# Designing a minibinder against the toxin CcdB

A phenylalanine sits in the last helix of the bacterial toxin CcdB, just short of the end of the chain. It belongs to a site that also takes in neighboring strands and loops, and an 82-residue minibinder was designed against that surface. Everything said here about structure and binding comes from computational prediction, with nothing measured.

The target sequence: MARFDVYRNEHAASSKRFPYLLSVQSELLEDLRTCVVIPLGKAATVSGKPMEKLMPAVTLDGDTWVMYTPELAAVPVAILRKRVGNLQDQRHAILGAIDFLFSGI

The starting binder: SEDVFEGDFFFRYEFDEDGNIKKIILMSREKFEKGENYKIFILYSPEIGLFHLAYMKDGELKVLELPLEEAIEKAKEILEKN

In the starting model, the binder's F41, A54, M56 and L61 gathered around that phenylalanine, the target's F102. Each mutant was compared with the parent sequence, meaning the best design up to that point.

1. With I48->V in a binder loop, the target was predicted to be held about as tightly as before. Valine reached the same target residues as isoleucine (R33, T34 and P76), so the extra carbon seemed dispensable. The parent sequence stayed.

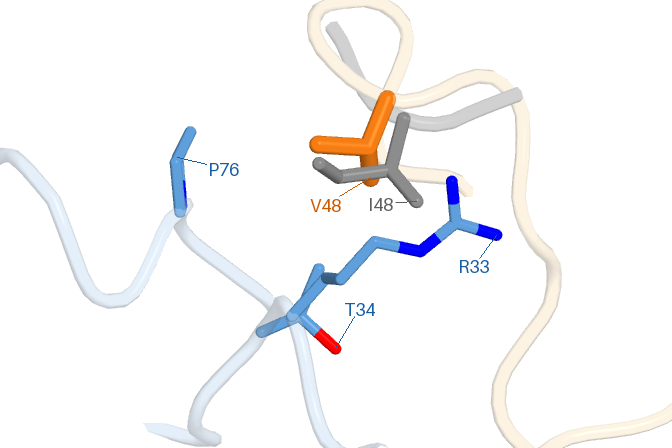
I48->V beside the target's R33, T34 and P76, with the old side chain in gray, the new one in orange and target residues in blue. Here and below, any dashes link polar atoms that lie close in one sampled model; the description keeps to bonds found in a majority of the models.

2. Modelling placed I48->L above the parent sequence. Leucine stayed against the target's R33 and P76 but left T34, while the binder's E65 gained a salt bridge to R33. That charge pair may have supplied the benefit. This mutant became the parent sequence.

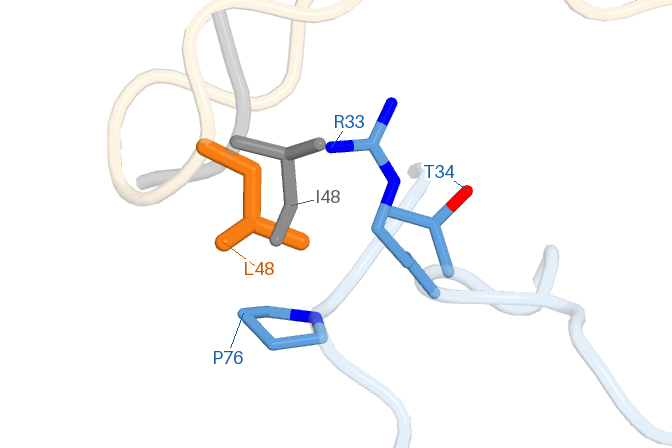
I48->L with the target's R33, T34 and P76.

3. The K39->Y substitution seemed to hurt predicted binding badly. From its loop, the binder's lysine had hydrogen-bonded to the backbone of the target's L101. Tyrosine kept the main-chain bond to F102 but lost the one to L101. A slender, positive side chain probably suits the end of a helix, where backbone carbonyls lie exposed. The mutant was dropped.

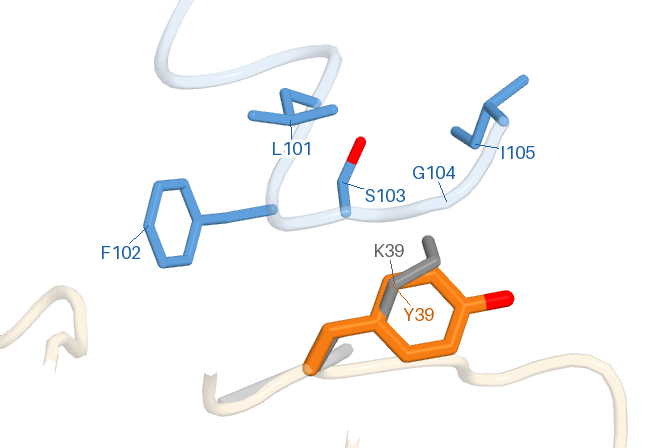
K39->Y near the target's L101, F102 and I105.

4. Carrying E47->D and L48->Y, the binder was expected to bind more loosely, and neither was kept. In this loop, the shorter aspartate fell away from the target's P76. Tyrosine touched P76 but not R33, and the salt bridge from the binder's E65 disappeared. Either substitution could have contributed.

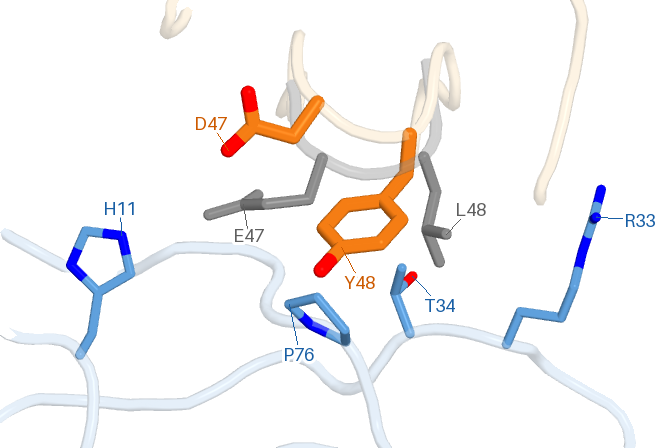
E47->D and L48->Y with the target's H11, R33, T34 and P76.

5. Next came L50->I with E65->Q, on adjacent binder strands, and the prediction was improved binding. Isoleucine only grazed the target's R33, where leucine had rested. Glutamine traded the R33 salt bridge for contact with L32 and a hydrogen bond to T34, suggesting that the charge pair was replaceable. Both entered the parent sequence, their separate effects unresolved.

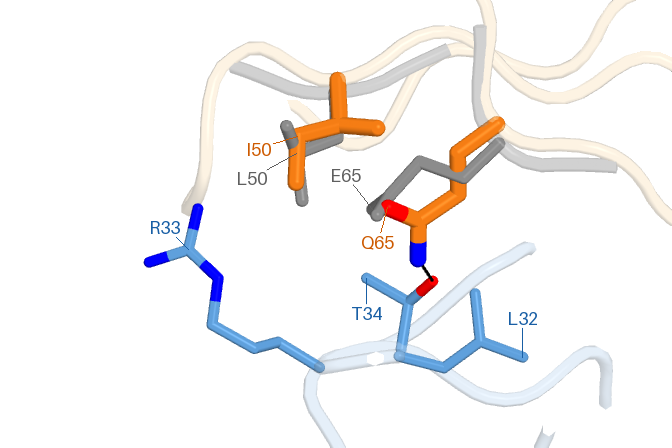
L50->I and E65->Q beside the target's L32, R33 and T34.

6. With K31->A and S45->P, the target was predicted to be held far more weakly. The binder's helical position 31 made no lasting target contact either way. On the fourth strand, serine had hydrogen-bonded to the backbone of the target's A74, whereas proline merely leaned on that residue. Proline has no hydroxyl and fits strands poorly, making it the likelier culprit. Both were discarded.

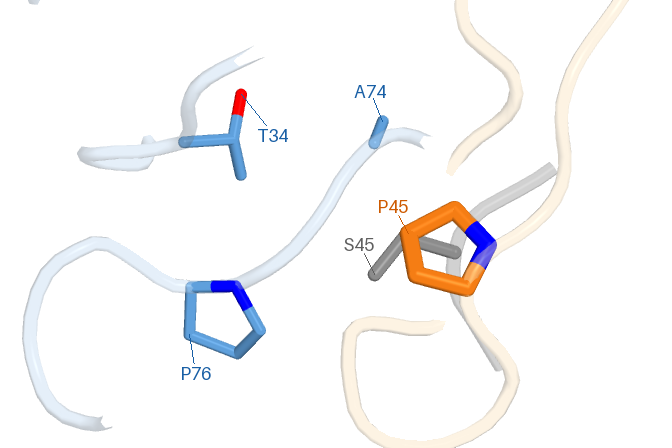
S45->P with the target's T34, A74 and P76.

7. F41->L with Q65->E came out roughly level with the parent sequence in the predictions, and was not adopted. The binder's phenylalanine, also on the fourth strand, had spanned the target's L72, L101 and F102, while leucine reached only F102. Glutamate gave up L32 and T34 and just brushed R33. The contacts did not explain why these losses cost so little.

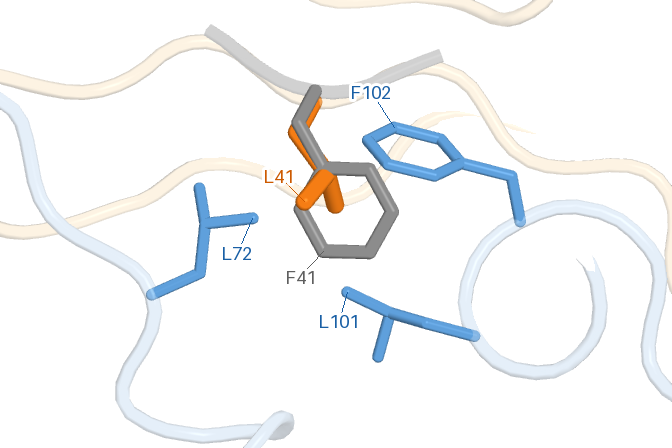
F41->L facing the target's L72, L101 and F102.

8. The pairing of Y38->N and M56->Y appeared to hurt modelled binding severely, so it was set aside. Loop position 38 hardly met the target in either form. On the fifth strand, tyrosine touched the same target residues as methionine: I98, D99 and F102. However, the binder's K39 and Q65 lost their hydrogen bonds to L101 and T34, so the stiffer ring may have shifted the fit.

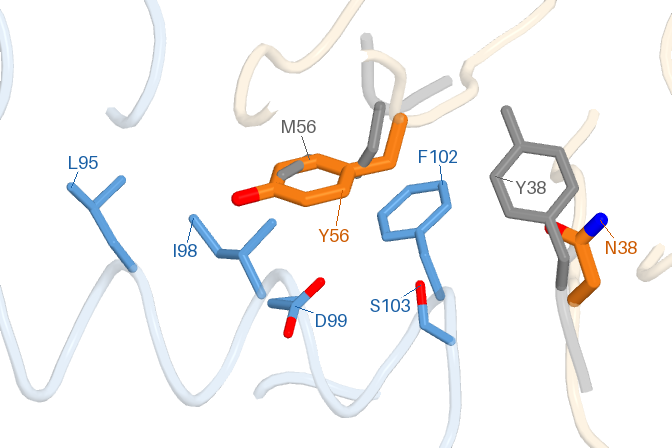
Y38->N and M56->Y near the target's I98, D99, F102 and S103.

9. Given H52->A and Q65->E, the binder was predicted to bind more tightly. Histidine, on the fifth strand, had hydrogen-bonded to the target's T34 and lain against A74; alanine scarcely reached either. Glutamate kept glutamine's contacts and added hydrogen bonds to the backbone of R33 and T34. Removing the histidine plausibly let the carboxylate settle against this loop, which it had not done in mutant 7. The pair was carried into the parent sequence.

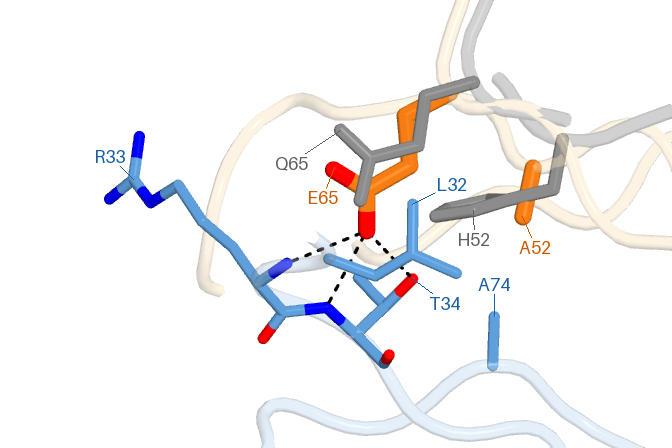
H52->A and Q65->E with the target's L32, R33, T34 and A74.

10. K39->E was tried with F41->V, and the computed verdict was reduced binding. Glutamate lost lysine's hydrogen bonds to the target's L101 and F102, consistent with an acid being unwelcome near backbone carbonyls. Valine touched F102 but fell short of L72 and L101. The blame could not be divided, and neither stayed.

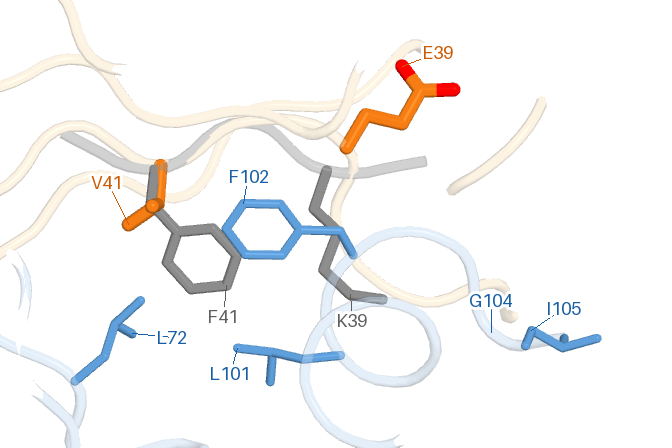
K39->E and F41->V near the target's L72, L101 and F102.

11. With F41->L and E65->D, a weaker hold on the target was predicted, and the parent sequence stood. Leucine reached the target's L72 and F102 but missed L101. Aspartate still hydrogen-bonded to T34 but lost L32 and the bonds to the loop's backbone. Since F41->L had been tolerated in mutant 7, the shortened acid was the stronger suspect.

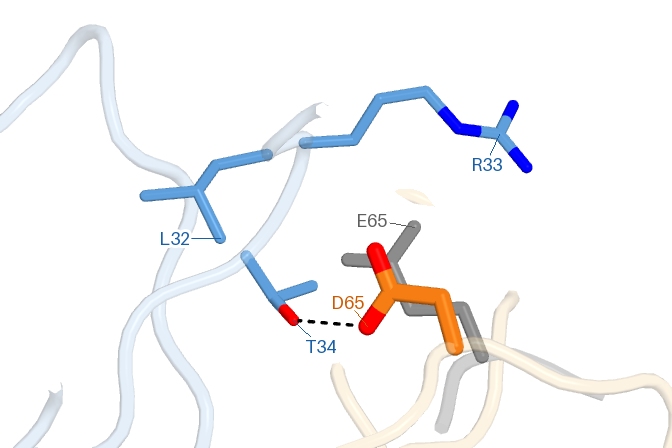
E65->D beside the target's L32, R33 and T34.

12. Modelling put E47->D alone about level with the parent sequence, which was retained. Glutamate had rested on the target's P76, while aspartate only skimmed P76 and H11. That contact seemed to matter little, pointing to L48->Y as the trouble in mutant 4, although the background had since changed.

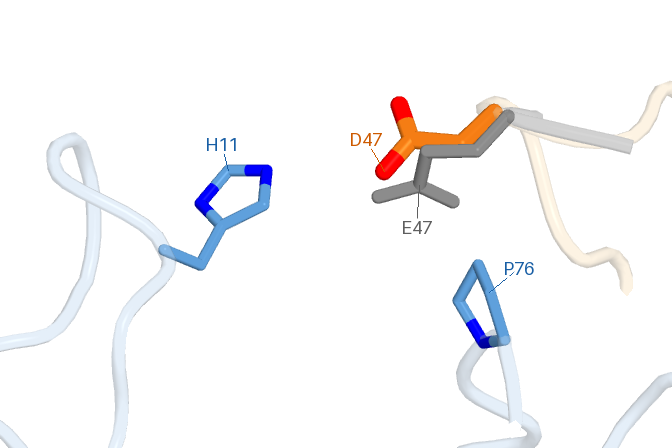
E47->D with the target's H11 and P76.

13. The reversion L48->I seemed to do little to predicted binding. Isoleucine kept the target's R33 and P76 and regained T34. Leucine's earlier edge may have depended on the E65 salt bridge, which this parent sequence lacked. Leucine stayed.

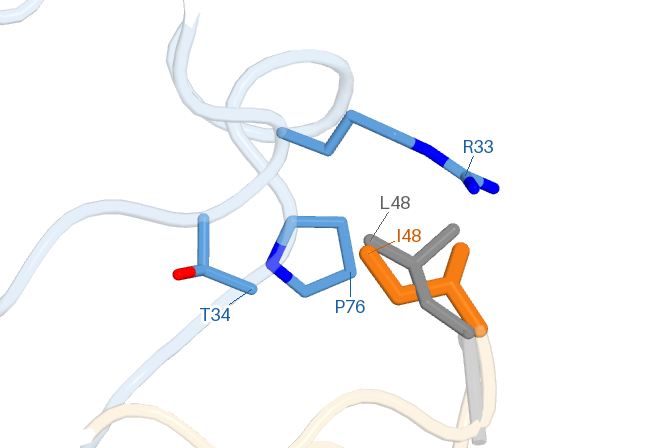
L48->I with the target's R33, T34 and P76.

14. Bearing K39->F and S45->P, the binder was expected to bind more loosely. Phenylalanine lay against the target's F102 and I105, and proline against T34, A74, V75 and P76. The side-chain hydrogen bonds to the backbone of L101 and A74 were gone, and the added packing apparently did not compensate. The mutant was rejected.

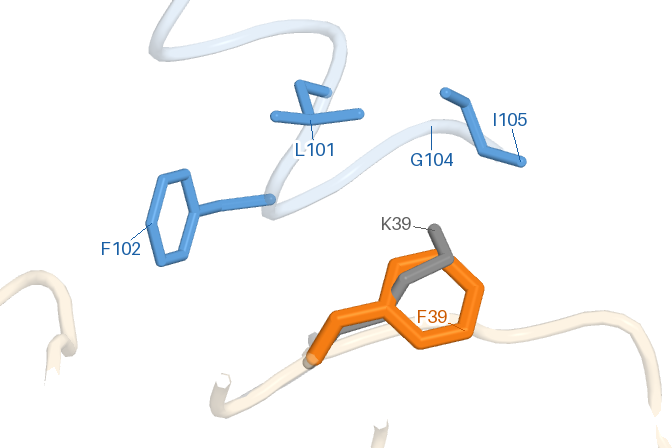
K39->F near the target's L101, F102, G104 and I105.

15. For L43->N, the prediction was sharply reduced binding. From the fourth strand, the binder's leucine had covered the target's V36, L72, A73 and A74. Asparagine touched A73 and hydrogen-bonded to the backbone of L72, but the binder's F41 lost L72 and S45 lost its bond to A74. An amide was probably poor cover for so hydrophobic a patch, and leucine was kept.

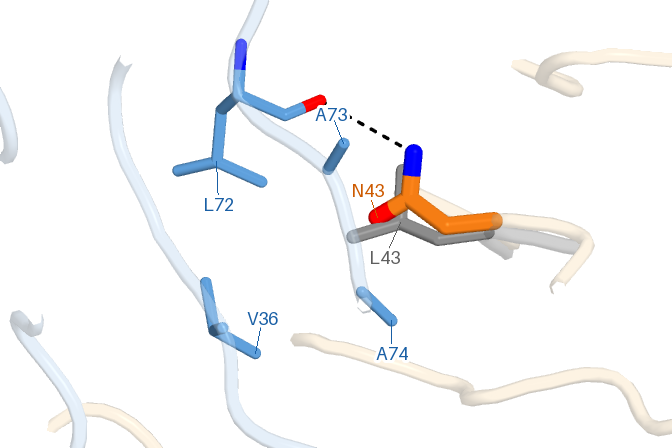
L43->N facing the target's V36, L72, A73 and A74.

16. With N37->L and L43->K, the target was predicted to be held far more weakly. No reliable bound arrangement emerged, so the new contacts could not be read. The binder's loop residue N37 had hydrogen-bonded to the backbone of the target's G104, which a leucine side chain cannot do. Lysine would also have put a charge on the hydrophobic patch. Both were dropped.

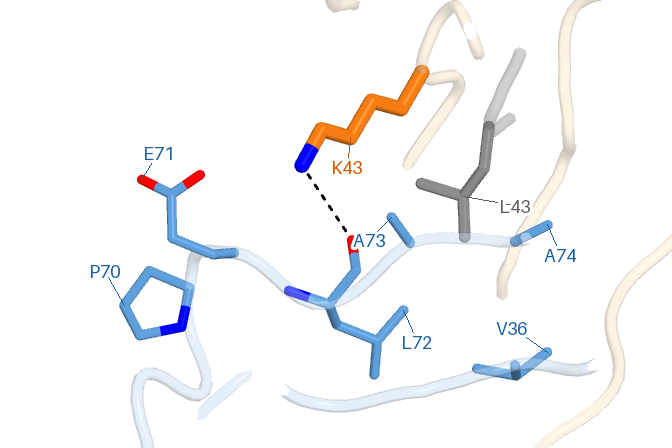
L43->K with the target's V36, L72, A73 and A74.

17. Modelling placed A52->M with V63->R below the parent sequence, and neither was kept. Methionine reached the target's T34, V36 and A74. Arginine, on the sixth strand, kept valine's contacts with Q25 and V36, touched L32 and hydrogen-bonded to Q25. Yet the binder's L43, S45 and L61 lost their holds on V36, A74 and V24, respectively, suggesting that the added bulk crowded them out.

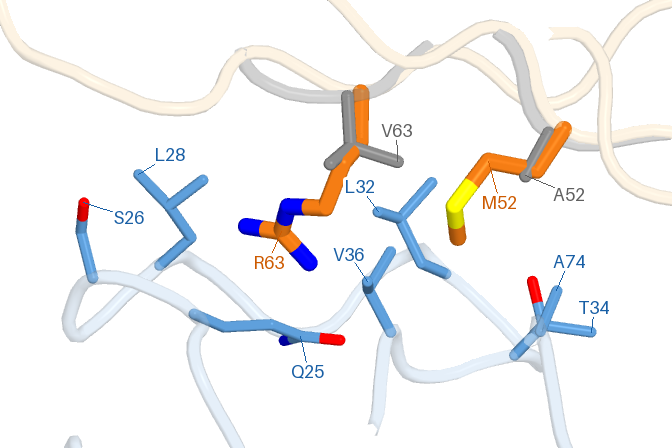
A52->M and V63->R near the target's Q25, L32, T34, V36 and A74.

The best design overall was mutant 9: SEDVFEGDFFFRYEFDEDGNIKKIILMSREKFEKGENYKIFILYSPELGIFALAYMKDGELKVLELPLEEAIEKAKEILEKN

It differed from the start by I48->L, L50->I and H52->A, with position 65 back at glutamate. It was predicted to bind far better than the starting design, and its interface was modelled with confidence.

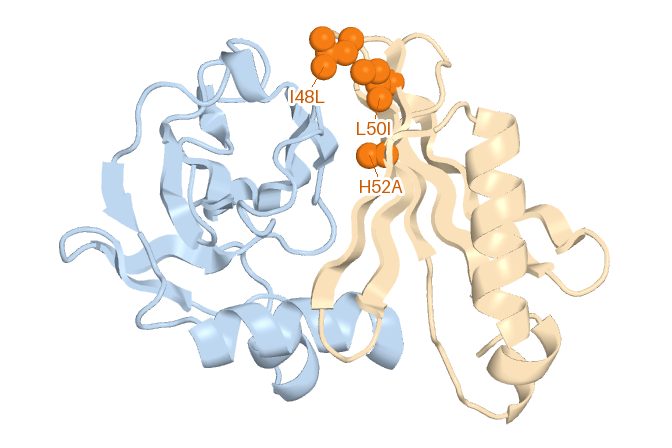
The final complex, with the target in pale blue, the binder in pale orange and side chains that differ from the start as orange spheres.

The predictions favored a binder with hydrophobic cover in the middle and hydrogen bonds to the target's backbone around it. The binder's L43 covered the target's V36 and L72 to A74, while F41, M56 and L61 surrounded F102, with leucine at 41 tolerated in one pairing. Around this core, the preferred side chains were lysine at 39 for the target's L101, serine at 45 for A74, and a full-length glutamate at 65 for R33 and T34, paired with a small alanine at 52. Position 48 accepted leucine, isoleucine or valine, and 47 took either acid.

The clearest things to avoid were a polar residue at 43 and tyrosine at 39. Proline at 45, aspartate at 65 and bulkier side chains at 48, 52, 56 or 63 were also disfavored in the predictions, though each was seen only alongside another substitution.